# Mutations in a minibinder against a Sphingomonadaceae HPt domain

The target was an HPt domain-containing protein from Sphingomonadaceae.

Target sequence: MSGPDQKMEMLRERFHRRAASDRAEMVVALRQGDLPQLLRLAHGLAGIAAIFGYREVSVRASALEDGIERELDGTALADLGGALIAALDEVGGSSCDRRT

Starting binder sequence: SEEEREELEEFRRGLPKDLRFAREKFGGAPAEELEAYVEFLEVRIPEIEAELARRPSRFTFKLLRMAVAMLAVAEIYYREARRAER

Folding the sequences together gives this model.
Amino acid sequence: MSGPDQKMEMLRERFHRRAASDRAEMVVALRQGDLPQLLRLAHGLAGIAAIFGYREVSVRASALEDGIERELDGTALADLGGALIAALDEVGGSSCDRRT
Amino acid sequence: SEEEREELEEFRRGLPKDLRFAREKFGGAPAEELEAYVEFLEVRIPEIEAELARRPSRFTFKLLRMAVAMLAVAEIYYREARRAER
């Protein structure tokens, strides 16, 4: 395969590392009730995850973003955040290649 | 039409957020990374455009808006990074 495929894989790897970092920050933001931070993380993931083909992450991130903007209560936001975190865990598990 | 006007309003509200994300993501990025993103987005954007044309949705519209914002910022920062090398 040519250099474009190598560059694509480099960017995808960077996405996976960033997603792991975002997941960790999201857990903290949920625990602290830091809605501005949670919104920033959700907005970024909603846009970039699907660009790399991770549609489920993007869908759940968009749902969390919408929930924050519509001022849903803390229980609803925690549920939406948990669903997004679960989707991020699925990406992290696959990218770690612990499966054979 | 009313649908077109609503799409324009969502674009106007969301584009600043997309641009802010893109500036934060690409700020300080090396020229090689910026170039890789430009090449990647130039392939992805037509694919997203085709999906939007085939099956219009708010989700796909927002995805295209983000991808376009990222491309615009990456191109600007790439030119700046290359200019600074001279």

All structures and binding effects described here were predicted by computation, and none was measured.

## Ala31Leu

The first design, Ala31Leu, was predicted to improve binding and became the baseline. This position in the binder's second helix made no stable target contact with either side chain, so the contacts did not explain the gain.

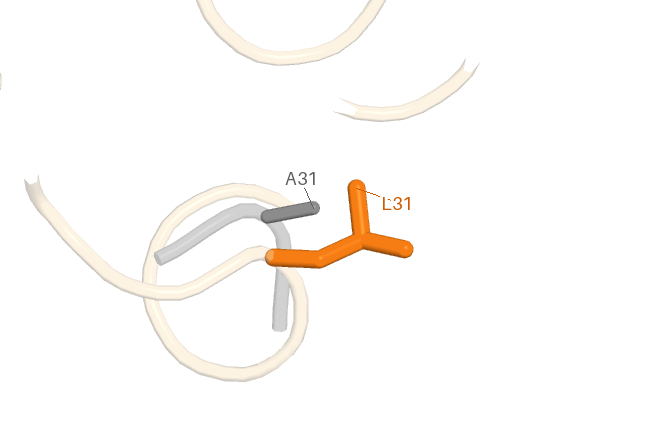
Ala31Leu, with the old side chain gray and the new one orange; target residues, blue in the close-ups, are too distant to appear here. Each close-up shows one of several predicted models, with close polar atoms joined by dashes; the discussion ignores those that don't recur across predictions.

## Ala29Val

Ala29Val ranked far worse than the baseline and was dropped. Neither residue engaged the target from this binder loop, but binder Tyr37 lost its packing against target Phe52. The branched valine may have disturbed the loop and shifted the following helix.

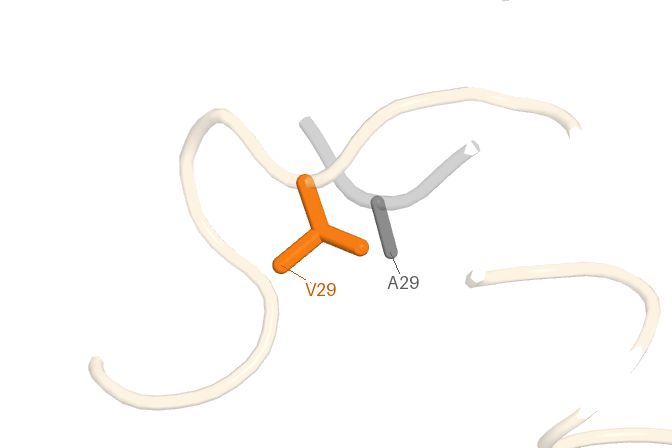
Ala29Val, with no target residue near enough to draw.

## Lys25Tyr

Lys25Tyr left predicted binding about the same and was not kept. In the binder's first helix, lysine had rested against target Ile48, close to the like charge of target Arg18. Tyrosine packed against both and added a backbone hydrogen bond with target Arg14, while binder Glu24 gained a salt bridge to Arg18. Binder Phe59 lost contact with target Arg55, which may have offset these gains.

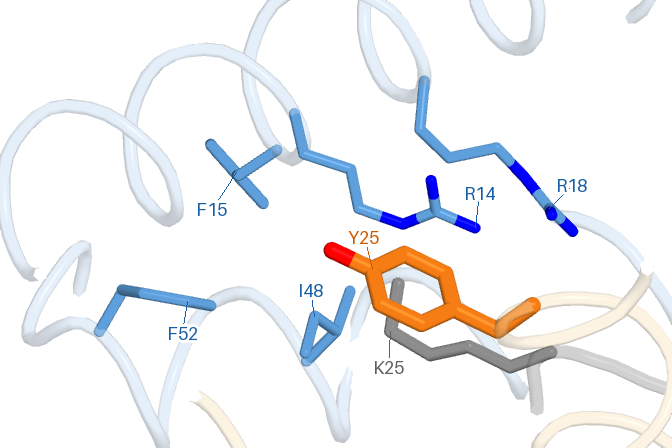
Lys25Tyr among target Arg14, Phe15, Arg18, Ile48 and Phe52.

## Lys17Arg and Glu32His

Together, Lys17Arg and Glu32His were predicted to impair binding, and the baseline stood. In the first helix, arginine reproduced lysine's packing against target His43 and its salt bridges to target Glu65 and Glu69. In the second, histidine touched target Met10, where glutamate had lacked a stable partner. These contacts did not account for the decline, and neither mutation could be blamed alone.

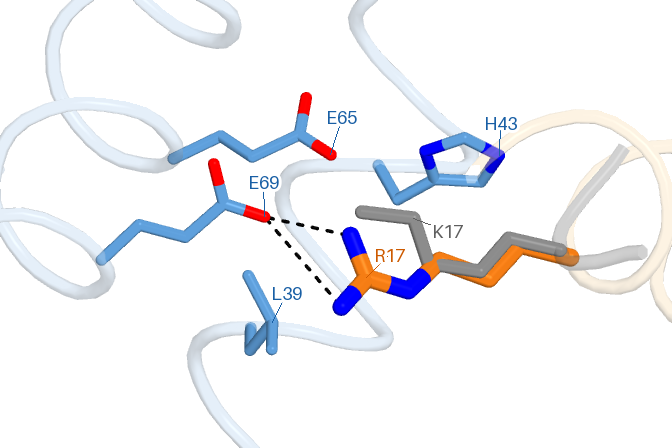
Lys17Arg beside target Leu39, His43, Glu65 and Glu69.

## Asp18Ser and Tyr37Phe

The design carrying Asp18Ser and Tyr37Phe was far less likely to bind, by the model, and was discarded. Binder Asp18, in the first helix, had hydrogen-bonded to target His43, and Tyr37, in the second, had lain against target Leu11 and Phe52. The mutant could not be placed reliably on the target, so the separate effects of losing the carboxylate and the tyrosine hydroxyl were unclear.

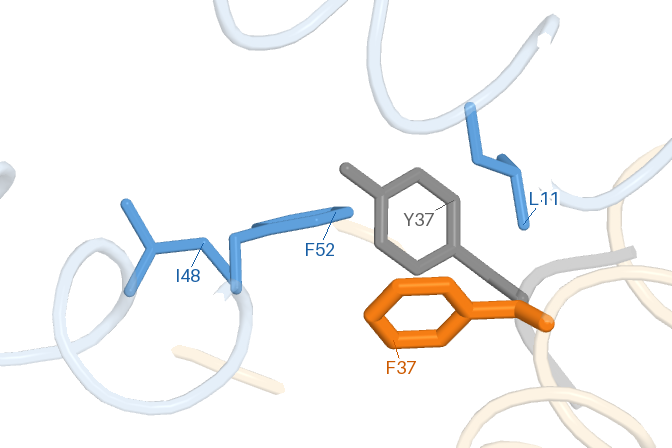
Tyr37Phe with target Leu11, Ile48 and Phe52.

## Asp18Asn

With Asp18Asn, the binder was predicted to bind far more weakly, so aspartate stayed. Asparagine is nearly the same shape and still hydrogen-bonded to target His43. The negative charge therefore seemed to matter, perhaps because a carboxylate makes a stronger partner for histidine than a neutral amide does.

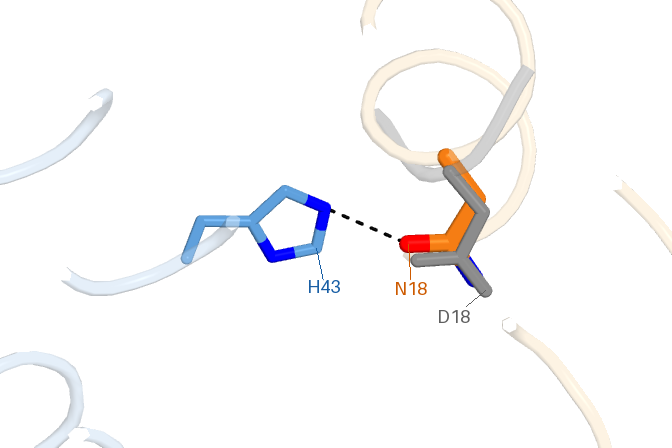
Asp18Asn next to target His43.

## Gly14Lys

Gly14Lys ranked worse and was not carried forward. Glycine in the binder's first helix had only grazed target His43. Lysine formed a salt bridge with target Glu69, but binder Lys17 lost its bridge to target Glu65. The two lysines, about a helical turn apart, may have competed for the same acidic patch.

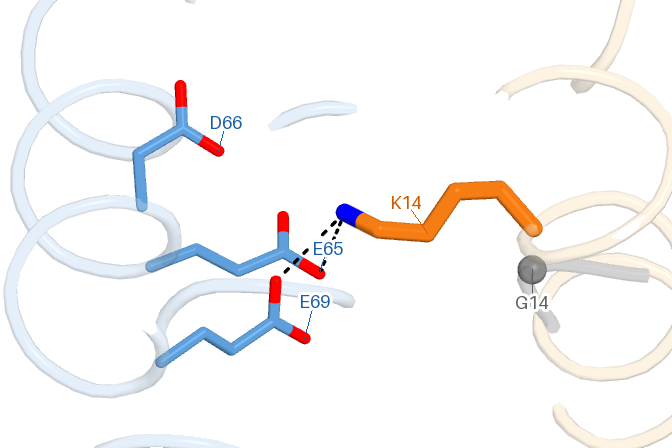
Gly14Lys with target Glu65, Asp66 and Glu69.

## Lys17Arg and Ile48Thr

The combination of Lys17Arg and Ile48Thr was predicted to bind more tightly, and both mutations joined Ala31Leu in the baseline. Arginine retained the contacts with target His43, Glu65 and Glu69 and also reached target Leu39. Binder position 48, in the second helix, had no lasting target contact before or after. Elsewhere, target Ile51 gained packing from binder Met66 and lost it from Leu41.

Arginine's reach may have helped, but it had also appeared in a design that ranked worse, and neither mutation was tested alone. The gain belonged to the pair.

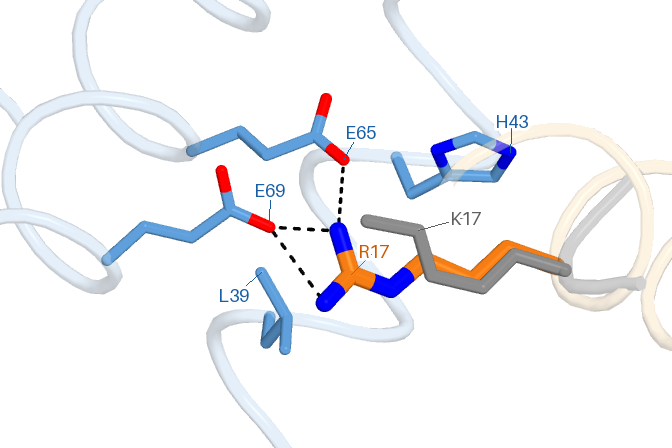
Lys17Arg with target Leu39, His43, Glu65 and Glu69.

## Arg44Val and Phe59Ser

Arg44Val with Phe59Ser ranked about level with the new baseline, and neither was adopted. Arg44, in the binder's second helix, had hydrogen-bonded to the backbone of target Ala50 and Ile51 and packed against Ile51, which valine only brushed. Phe59, in the third helix, had covered target Ala50 and Arg55, whereas serine found no stable partner.

Binder Leu41 and Met70 took over from Met66 against target Ile51. That repacking may have compensated for the missing contacts.

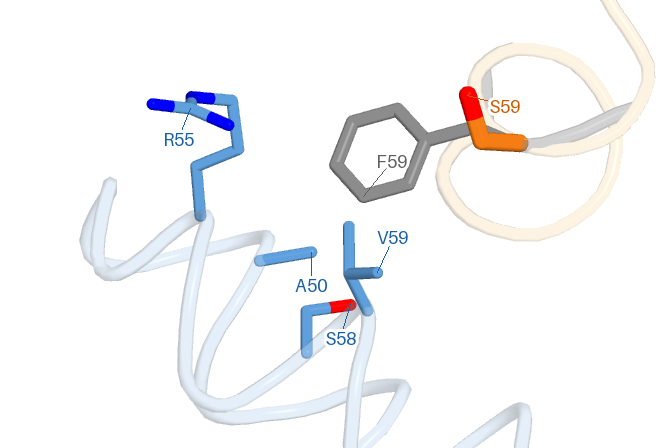
Phe59Ser opposite target Ala50, Arg55, Ser58 and Val59.

## Tyr37Ser

Tyr37Ser was predicted to weaken binding and was rejected. The binder's aromatic ring had spanned target Leu11 and Phe52, while serine made only glancing contact with Leu11. New contacts elsewhere, including a salt bridge from binder Lys62 to target Glu65, apparently could not make up for uncovering this hydrophobic patch.

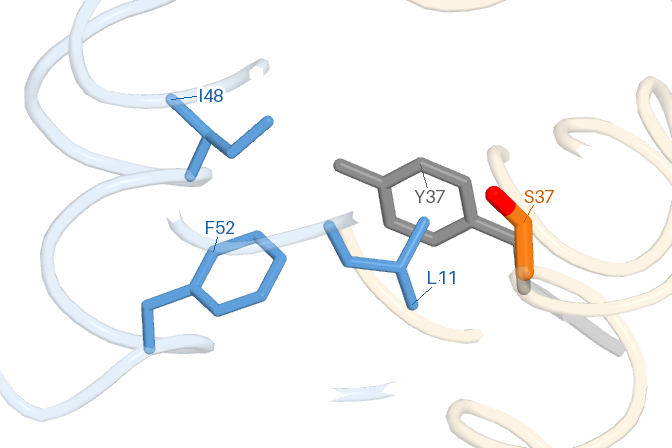
Tyr37Ser with target Leu11, Ile48 and Phe52.

## Asp18Ser

On its own, Asp18Ser made the design less likely to bind, by the model, and the baseline was unchanged. Serine preserved aspartate's hydrogen bonding to target His43, including that through the backbone, while binder Glu10 came near the like charge of target Asp66. As with asparagine, a neutral hydrogen-bonding residue fell short, supporting the inference that charge mattered at binder position 18.

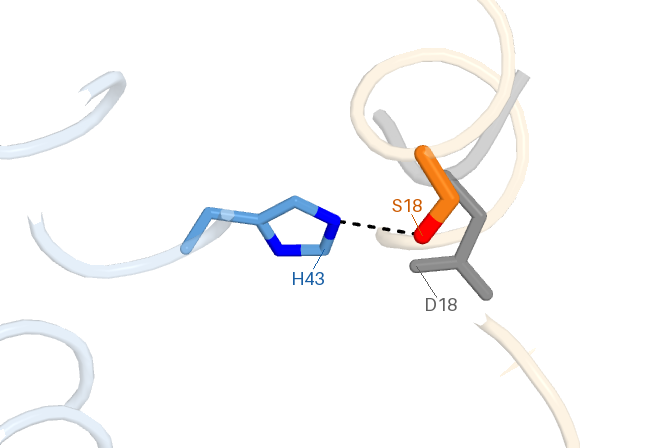
Asp18Ser next to target His43.

## Tyr37Ala and Glu39Ile

Tyr37Ala and Glu39Ile together ranked far worse and were set aside. These second-helix mutations removed the ring that lay against target Leu11 and Phe52, along with the carboxylate that paired with target Lys7. No dependable bound arrangement emerged. Losing the ring probably contributed, given the Tyr37Ser result, but the share due to Glu39Ile was unknown.

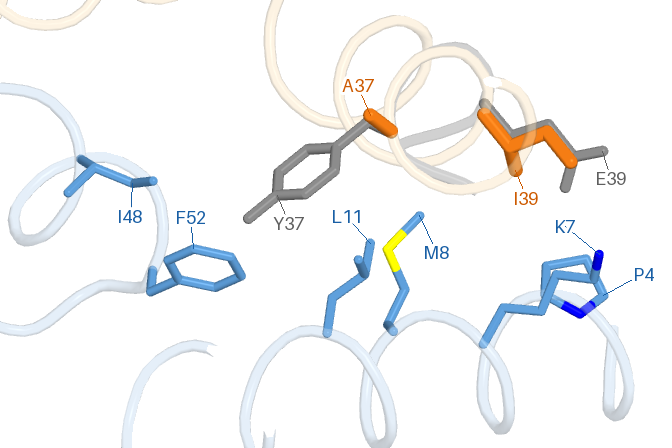
Tyr37Ala and Glu39Ile with target Pro4, Lys7, Met8, Leu11, Ile48 and Phe52.

## Arg17His

Arg17His was predicted to impair binding severely, so arginine remained. Histidine still touched target His43 but lost the packing against target Leu39 and the salt bridges to Glu65 and Glu69. Binder Arg13 also lost its bridge to Glu69, and binder Asp18 its backbone hydrogen bond with His43. A shorter, mostly neutral side chain appeared poorly suited to this acidic patch.

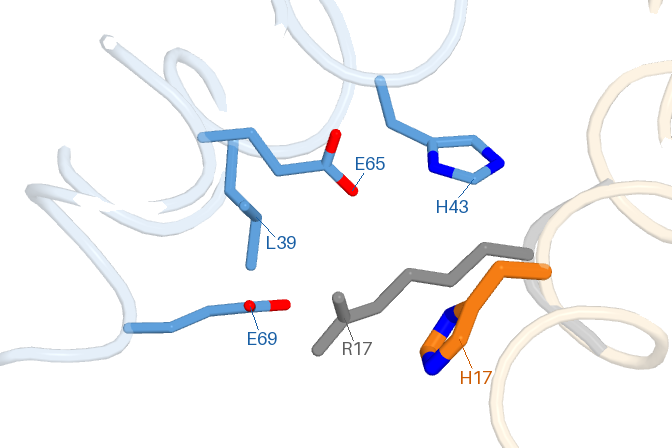
Arg17His beside target Leu39, His43, Glu65 and Glu69.

## Lys25Tyr on the updated baseline

Repeated on the baseline containing Arg17 and Thr48, Lys25Tyr again ranked about the same and was left out. Tyrosine removed the like-charge pairing with target Arg18, packed against target Arg14, Arg18 and Ile48, and made a backbone hydrogen bond with Arg14. Binder Glu33 shifted its packing from target Arg14 to Met10. In both backgrounds, richer local contacts brought no clear predicted benefit.

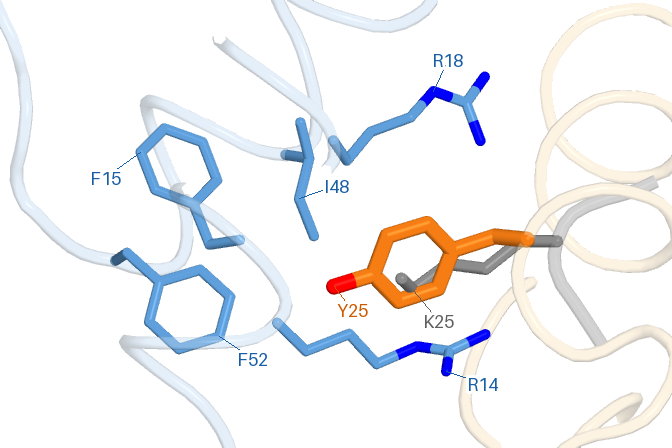
Lys25Tyr with target Arg14, Phe15, Arg18, Ile48 and Phe52.

## Phe59Tyr

Phe59Tyr made the design more likely to bind, by the model, and entered the baseline. The third-helix ring kept its packing against target Ala50 and Arg55 and extended it to Ser58. A hydroxyl-bearing ring may have suited this partly polar surface, although no new hydrogen bond was seen. The gain came despite binder Glu10 approaching the like charge of target Asp66.

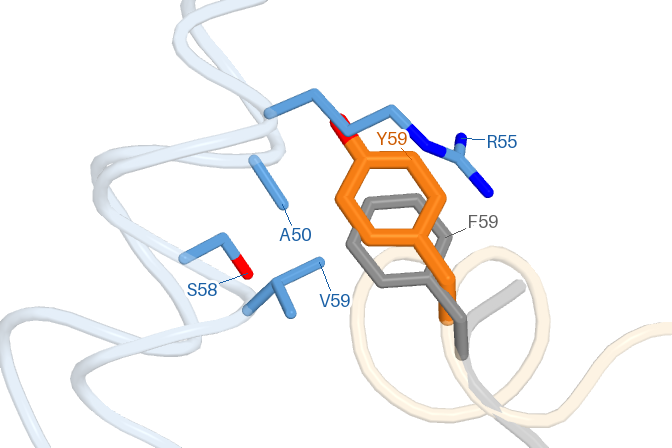
Phe59Tyr opposite target Ala50, Arg55, Ser58 and Val59.

## Ala29Val on the updated baseline

Added to the Tyr59 baseline, Ala29Val gave a design predicted to bind more weakly, and it was not retained. The loop position still had no stable target partner. Binder Met70 gained contact with target Ile48, but binder Tyr37 again lost its packing against target Phe52. That recurrence suggested an indirect effect of the loop on the second helix.

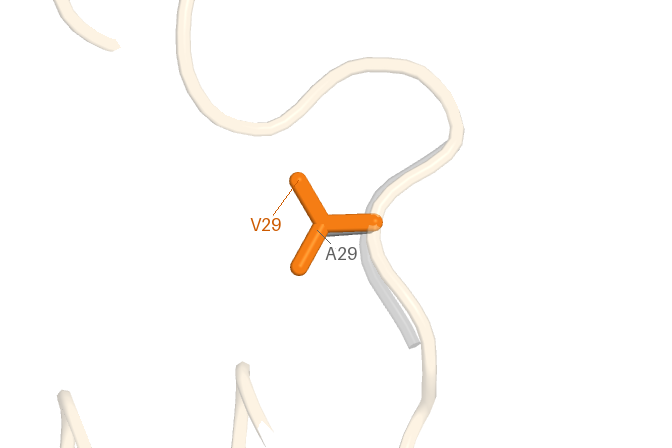
Ala29Val, with no target residue within drawing range.

## The design with Lys17Arg, Ala31Leu, Ile48Thr and Phe59Tyr

The best design overall carried these four mutations. It ranked far better than the starting binder, and its interface was predicted with confidence.

Final binder sequence: SEEEREELEEFRRGLPRDLRFAREKFGGAPLEELEAYVEFLEVRIPETEAELARRPSRYTFKLLRMAVAMLAVAEIYYREARRAER

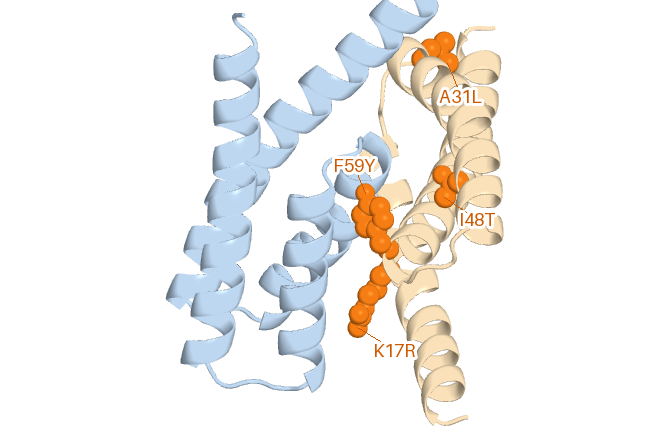
The final complex, with the target pale blue, the binder pale orange and the side chains changed from the start shown as orange spheres.

## What the predictions favored

Around target His43, Glu65 and Glu69, the predictions favored a long, positive side chain at binder position 17 and aspartate at 18. Histidine at 17, asparagine or serine at 18, and an extra lysine at 14 all ranked worse, even where hydrogen bonds survived or a new salt bridge formed.

On the hydrophobic surface, they favored a large aromatic residue at binder position 37, with tyrosine covering target Leu11 and Phe52. Binder Phe40 shared that patch and joined Leu41, Leu63, Met66 and Ala67 around target Ile51, though none of these was mutated. Binder Glu33, Glu39 and Arg58 formed salt bridges with target Arg14, Lys7 and Asp66, respectively, but their individual value was not tested.

Tyrosine was preferred to phenylalanine at binder position 59, although losing the ring together with Arg44 was tolerated, and position 25 accepted lysine or tyrosine. Away from the interface, the predictions favored binder Leu31, and Thr48 when paired with Arg17. They argued for keeping alanine at loop position 29 and avoiding valine, which cost Tyr37 its contact with target Phe52 in both backgrounds.